# Nanobody edits against the RelE/StbE replicon stabilization toxin

The target is the bacterial RelE/StbE replicon stabilization toxin.

Target sequence: MTWTVEWDDRARRELRQLDQQVQRDVLKYFSGRIATGKDPRSFGKPLQHELQGLWRYRIGNYRAICHIDNDHLVVLVVAIGHRRQVYQ

Starting nanobody, numbered sequentially rather than by an antibody scheme: QVQLVETGGGLVQPGGSLRLSCTASGFTFSTNAMTWYRQAPGKQRELVAVITSSSGRTNYTDSVRGRFTISRDNTKNMVYLQMNSLKPEDTAVYYCNVVVSNSWGQGTQVTVSS

A model of the two together, with the target as the first chain:
Amino acid sequence: MTWTVEWDDRARRELRQLDQQVQRDVLKYFSGRIATGKDPRSFGKPLQHELQGLWRYRIGNYRAICHIDNDHLVVLVVAIGHRRQVYQ
Amino acid sequence: QVQLVETGGGLVQPGGSLRLSCTASGFTFSTNAMTWYRQAPGKQRELVAVITSSSGRTNYTDSVRGRFTISRDNTKNMVYLQMNSLKPEDTAVYYCNVVVSNSWGQGTQVTVSS
């Protein structure tokens, strides 16, 4: 089985509001990293404190907040935005 | 302002069950993933369960998998946690939240003790 990326409704809406080039960069980021077959935690950073249990992925000036589902091999994107507007 | 009110906690014997409820307001509930966290005395708050907004996909921390079930009712802005086969190590204050939030409710105490 291979890892997949899913976009929850909020994150999908937030993605669609970004400039088209940024949307392409974000999608390329996830598809490229998933294609390696490596554990997705290897290219993210665990969040701490109030967001413990979630993961942050850095795509240029943008941040994606994810939940990692090991059972189903899913990287679930739950939020995305500019680094100054998402979790600082 | 995000507001979260947790209810349904209590004292229960090992092997027992409880159903926690969470009422959420101050954000668009139906499009946001929801979570349950718990915090035992002297420990950091830990993620227990996640439920997606529309697909209903759920996930759990390993220690509760198969015993706890998260669910939601988008018409009532409520999220639930059905807790079965409770163990003393499940003793904690339980909190619900919307993903990526700095706001927390008071939580609801669950105590599993004979």

All structures and binding outcomes here are computed predictions, not assay results.

## CDR contacts around target R10, H67 and L76

Under N59S, V99A and V100N, the binder's predicted affinity barely moves, and the starting design remains the parent sequence. In CDR2, S59 keeps the hydrogen bond to target H67 and adds one to D69. In CDR3, A99 loses a backbone bond to target R10, while N100 trades packing on I65 for contact with L51 and bonds to R10 and V86. Two framework bonds to target Q52 disappear, so gains and losses may cancel.

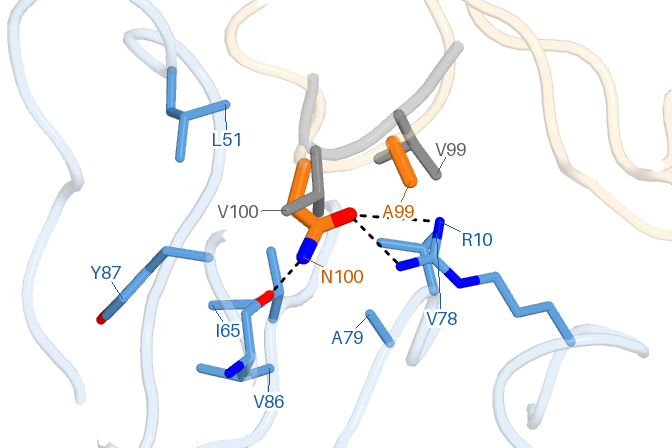
V100N and V99A near target R10, I65 and V78, with old side chains gray, new ones orange and target residues blue. Each close-up shows one of several predicted models, with close polar atoms joined by dashes; only those that persist from model to model count as bonds in the text.

Relative to the parent sequence, T31D, V50H and V100Y make the predicted interaction weaker and are dropped. Binder D31 forms a salt bridge with target R13 but sits near the like-charged D9. Binder H50 adds packing on target L76, and Y100 on L51 and Y87. Repulsion and lost framework bonds to target Q52 may outweigh these gains.

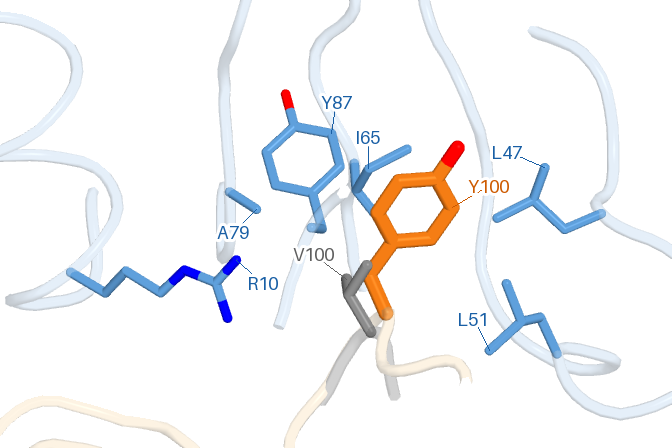
V100Y beside target L51, I65 and Y87.

Versus the parent sequence, the T52L and N102L candidate is predicted to be the stronger binder, and both edits are kept. In CDR2, L52 extends threonine's packing on target L76 to E6 and D8. In CDR3, L102 rests against target E50 and L51, where asparagine only grazed E50. Either leucine may help by burying more nonpolar surface.

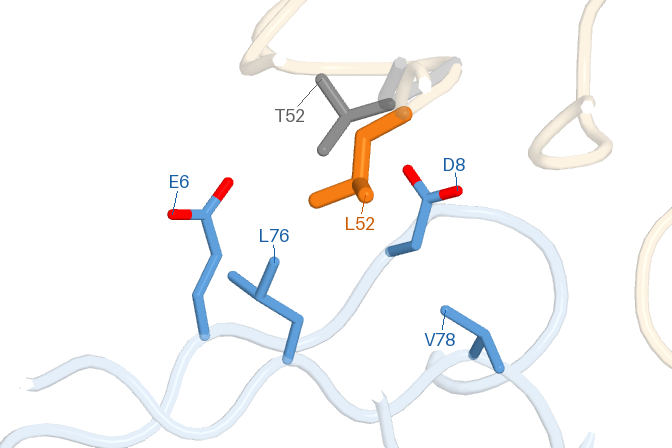
T52L beside target E6, D8 and L76.

## The acidic patch at target E6, D8 and D9

With A33V, R57Y and N59L, predicted affinity is greatly diminished, and the parent sequence stands. No reliable bound structure emerges, so the new contacts are unknown. Removing R57's salt bridge to target E6 and N59's polar side chain beside target H67 and I68 plausibly contributes.

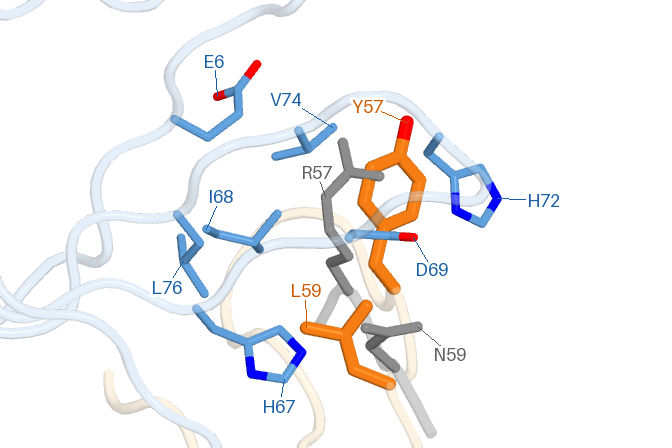
R57Y and N59L near target E6, H67 and D69.

Carrying A33S and V100G, the binder is expected to attach far less firmly, and the pair is set aside. In CDR1, S33 adds a side-chain hydrogen bond to target D8, but G100 gives up valine's packing on I65. Binder T31 and N32 also lose contacts with target R10, and L52 with D8, suggesting wider loosening in this background.

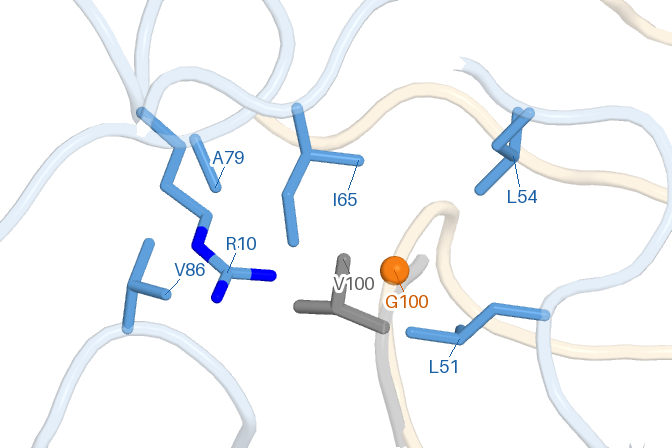
V100G near target L51, L54 and I65.

Under T31K and R57N, predicted affinity moves sharply downward, leaving the parent sequence unchanged. Binder K31 keeps the backbone bond to target R10 but not the packing on D9. The short, neutral N57 loses arginine's salt bridge to target E6 and packing on L76, a plausible cost. Hydrogen bonds from binder L47, S54 and S55 also vanish.

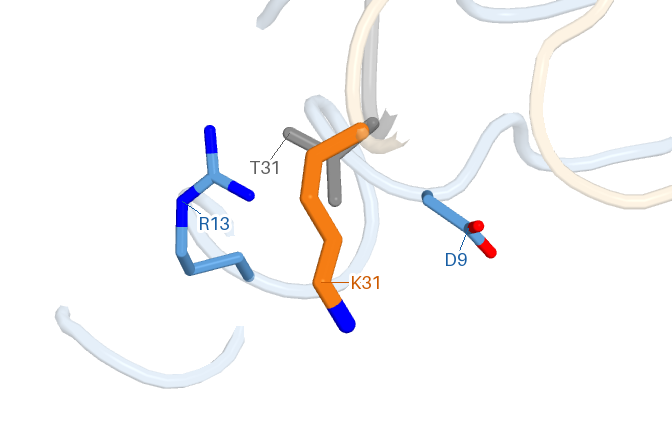
T31K beside target D9 and R13.

## CDR3 and the surface around target L51

Relative to the parent sequence, L52A and V100T make the modelled interaction stronger, and both carry forward. Binder A52 surrenders most of leucine's packing. T100, shaped like valine but bearing a hydroxyl, stays against target I65 and adds a hydrogen bond to R10 and a backbone bond to Q88. These bonds may more than repay the lost packing.

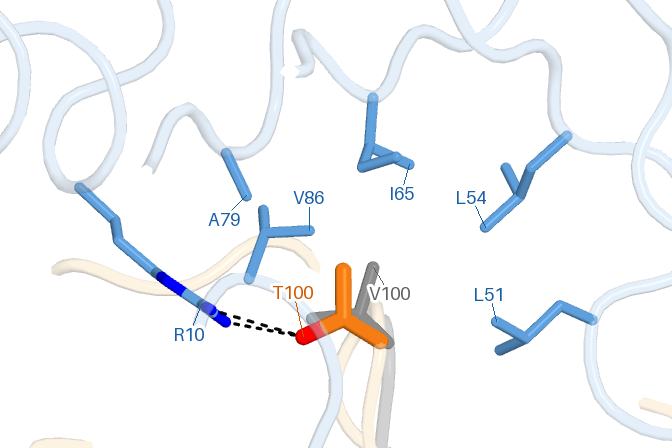
V100T near target R10 and I65.

Versus the parent sequence, the T31K, A33S and T100G candidate is predicted to bind more strongly, and it becomes the new parent. Binder K31 shifts its backbone bond from target R10 to D9, S33 adds a bond to D8, and G100 relinquishes threonine's bonds and packing. Binder R57 gains packing on target D69 and H72, and N59 a bond to D69. All three new residues appeared in much weaker candidates earlier, so their value seems to depend on context, perhaps including A52.

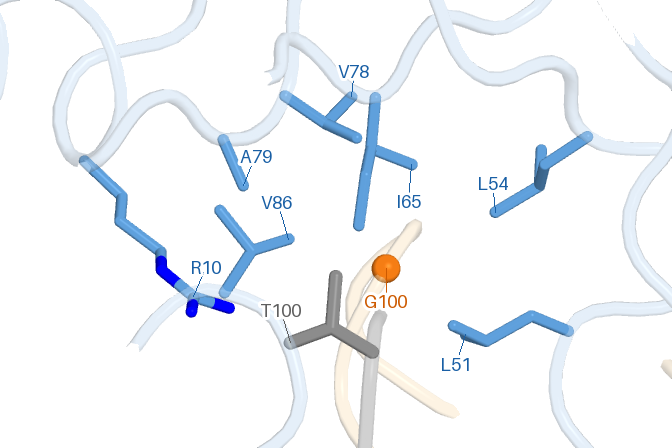
T100G near target R10, L51, L54 and V78.

With N32F, S53Y and L102F, computed affinity is greatly diminished, and the edits are discarded. Binder F32 gains packing on target R10, while Y53 exchanges serine's hydrogen bond to D8 for one to R12. F102 leaves target E50 for Y87 and Q88, and framework W104 loses E50 too. The rings may displace more useful contacts than they create.

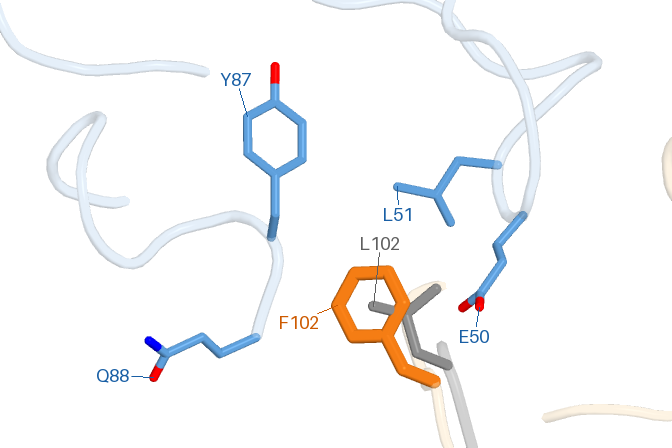
L102F among target E50, L51, Y87 and Q88.

## The target face from D8 to H67 and D69

Carrying S33R and L102P, the binder is expected to attach far less firmly, so neither edit is kept. It cannot be placed on the target with confidence. Arginine may crowd the site where serine bonds to target D8, and proline may distort CDR3 where leucine meets target E50 and L51.

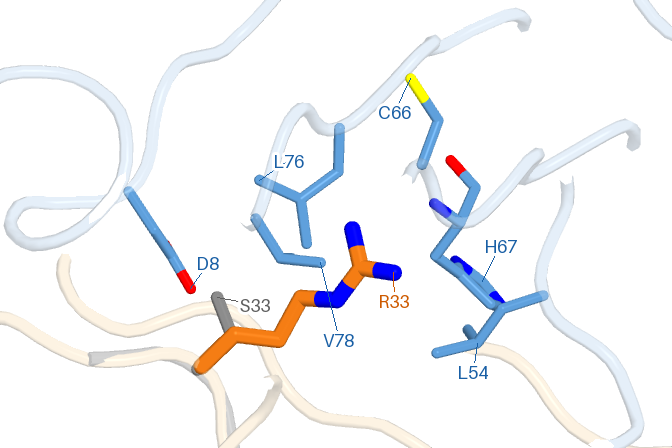
S33R, overlaid on the parent's pose, near target D8, H67 and V78.

Under V50I, R57L and N59S, predicted affinity drops steeply, and the parent sequence stays. Binder I50 touches target H67 as valine did. L57 still packs against target H72 and V74 but cannot form salt bridges with E6 and D69, while S59 bonds to H67 instead of D69 and D71. Packing apparently does not replace pairing with these acidic residues.

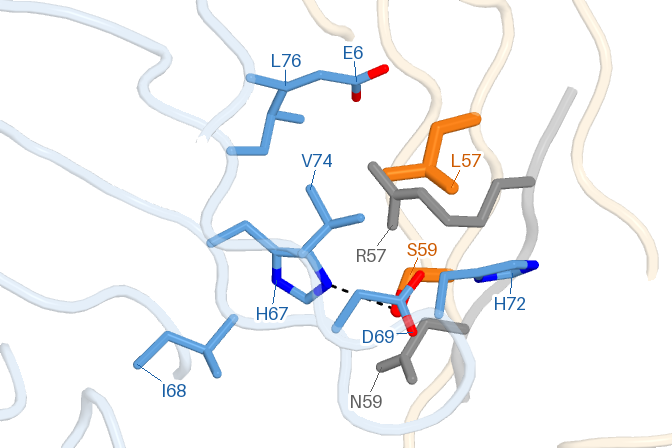
R57L and N59S near target E6, H67, D69 and V74.

Relative to the parent sequence, S33P, N59I and L102A make the predicted interaction far weaker and are rejected. Binder P33, lacking both a hydroxyl and a backbone NH, loses both bonds to target D8. I59 offers only packing in place of bonds to target D69 and D71, and A102 has no stable contact. The binder shifts position, possibly because several anchors go at once.

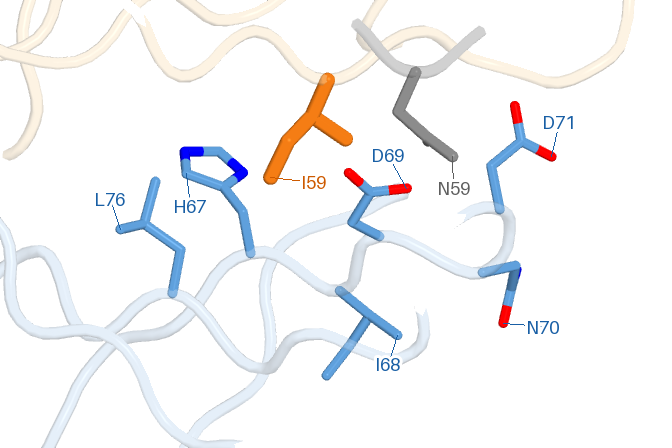
N59I beside target H67, D69 and D71.

## The loops around target D8 and R10

Versus the parent sequence, the K31S, S33A and L102S candidate is predicted to be a much weaker binder and is not adopted. Binder S31 moves its backbone bond from target D9 to R10, A33 loses the side-chain bond to D8, and S102 disengages from E50 and L51. Binder R57 and N59 also lose contacts with target D69, and regained contacts at R10 seemingly cannot compensate.

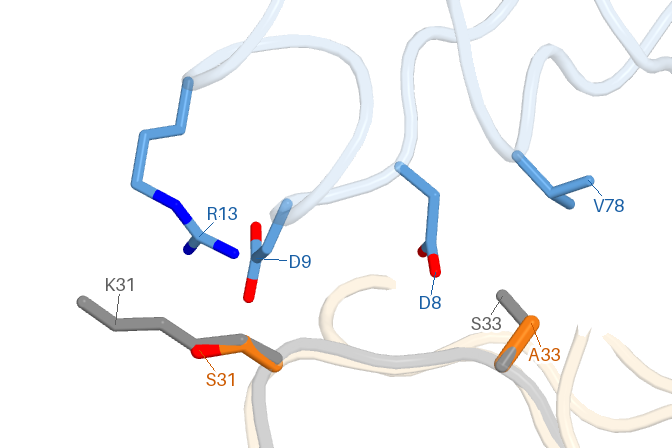
K31S and S33A near target D8, D9 and R13, with the parent overlaid on the new pose.

With K31Y and G100I, predicted affinity is much diminished, and the parent sequence is retained. Binder Y31 lies against target D9 and R13, and I100 against R10, I65 and A79, where glycine made little contact. However, binder S33 and S53 each lose a bond to target D8, and L47 its bond to Q52. The added bulk may disturb this polar network.

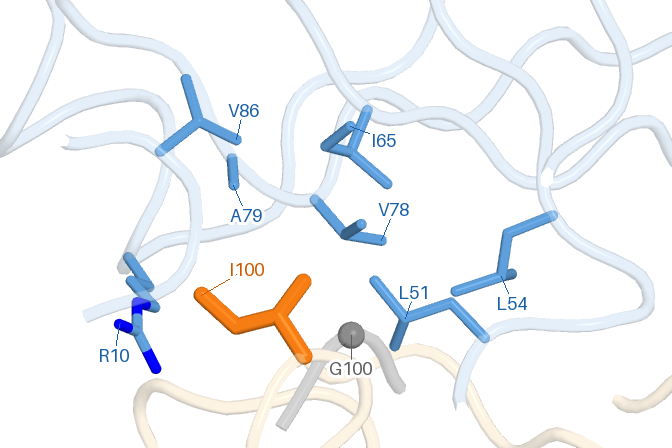
G100I near target R10, I65 and A79.

Carrying S33Y and L102P, the binder is expected to hold the target far less firmly, and both edits are dropped. Binder Y33 reaches target L54, H67, L76 and V78 but forfeits serine's side-chain bond to D8. P102 loses leucine's grip on target E50 and L51. Either loss could outweigh the ring's new contacts.

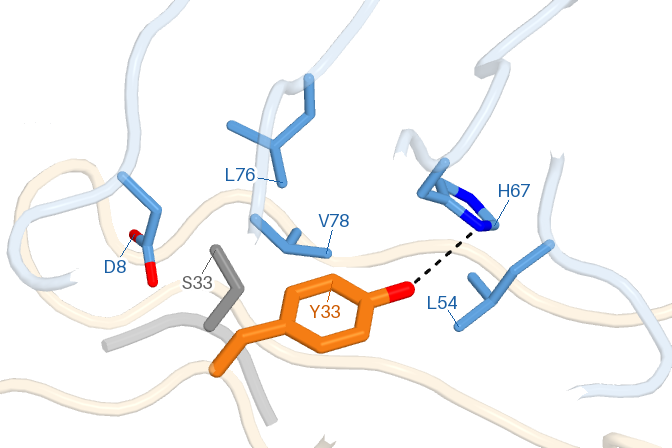
S33Y among target D8, L54, H67, L76 and V78.

Under S33K, S53T and R57Y, predicted affinity falls sharply, and the parent sequence stands. No dependable complex is available to explain the result. The edits alter both serines that bond to target D8 and remove the arginine paired with E6 and D69, any of which may matter.

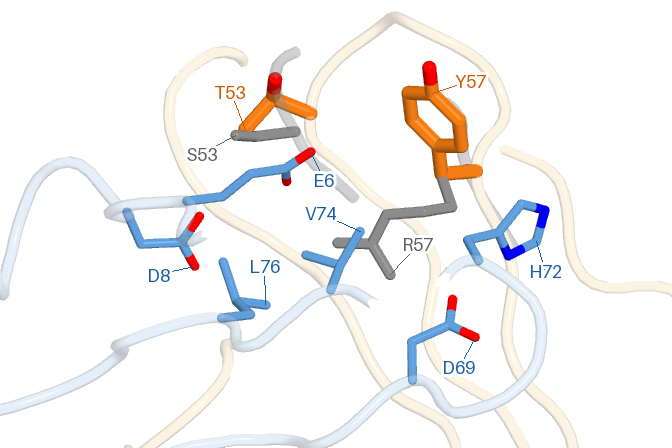
R57Y and S53T, overlaid on the parent's pose, near target E6, D8 and D69.

## The whole interface

The best design carries T31K, A33S, T52A, V100G and N102L. It is predicted to bind far better than the start, with a confidently modelled interface.

Final sequence: QVQLVETGGGLVQPGGSLRLSCTASGFTFSKNSMTWYRQAPGKQRELVAVIASSSGRTNYTDSVRGRFTISRDNTKNMVYLQMNSLKPEDTAVYYCNVVGSLSWGQGTQVTVSS

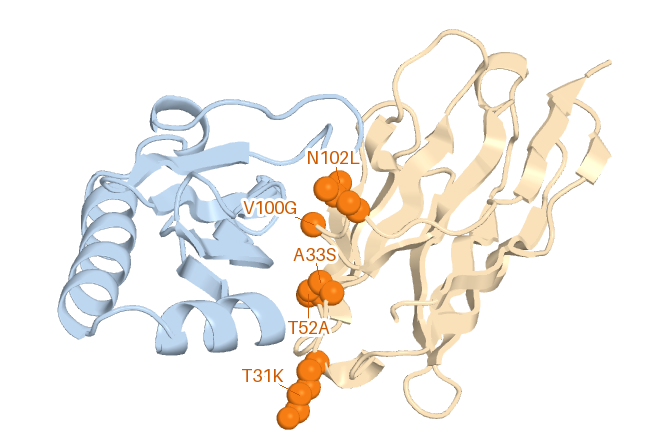
The final complex, with the target pale blue, the binder pale orange and side chains that differ from the start as orange spheres.

Every candidate combines edits, so preferences at single positions are inferences. The predictions favor polar partners for the target's acidic residues: binder R57 for E6 and D69, N59 for D69 and D71, R65 for D71, and small hydroxyl side chains at 33 and 53 for D8. Binder K31 holds target D9 through its backbone and packing.

They also favor moderate nonpolar side chains, with binder L102 on target E50 and L51, V99 on L54 and V78, and V50 on H67. Framework Y37, Q44, L47 and W104 hold the target loop from H49 to G53. Binder positions 52 and 100 can be small, although glycine at 100 depends on context.

The predictions disfavor replacing binder R57 or L102, placing anything larger than serine at 33, making 59 hydrophobic, or putting tyrosine or isoleucine at 100. Extra packing generally fares poorly when it costs bonds to the target's acidic side chains.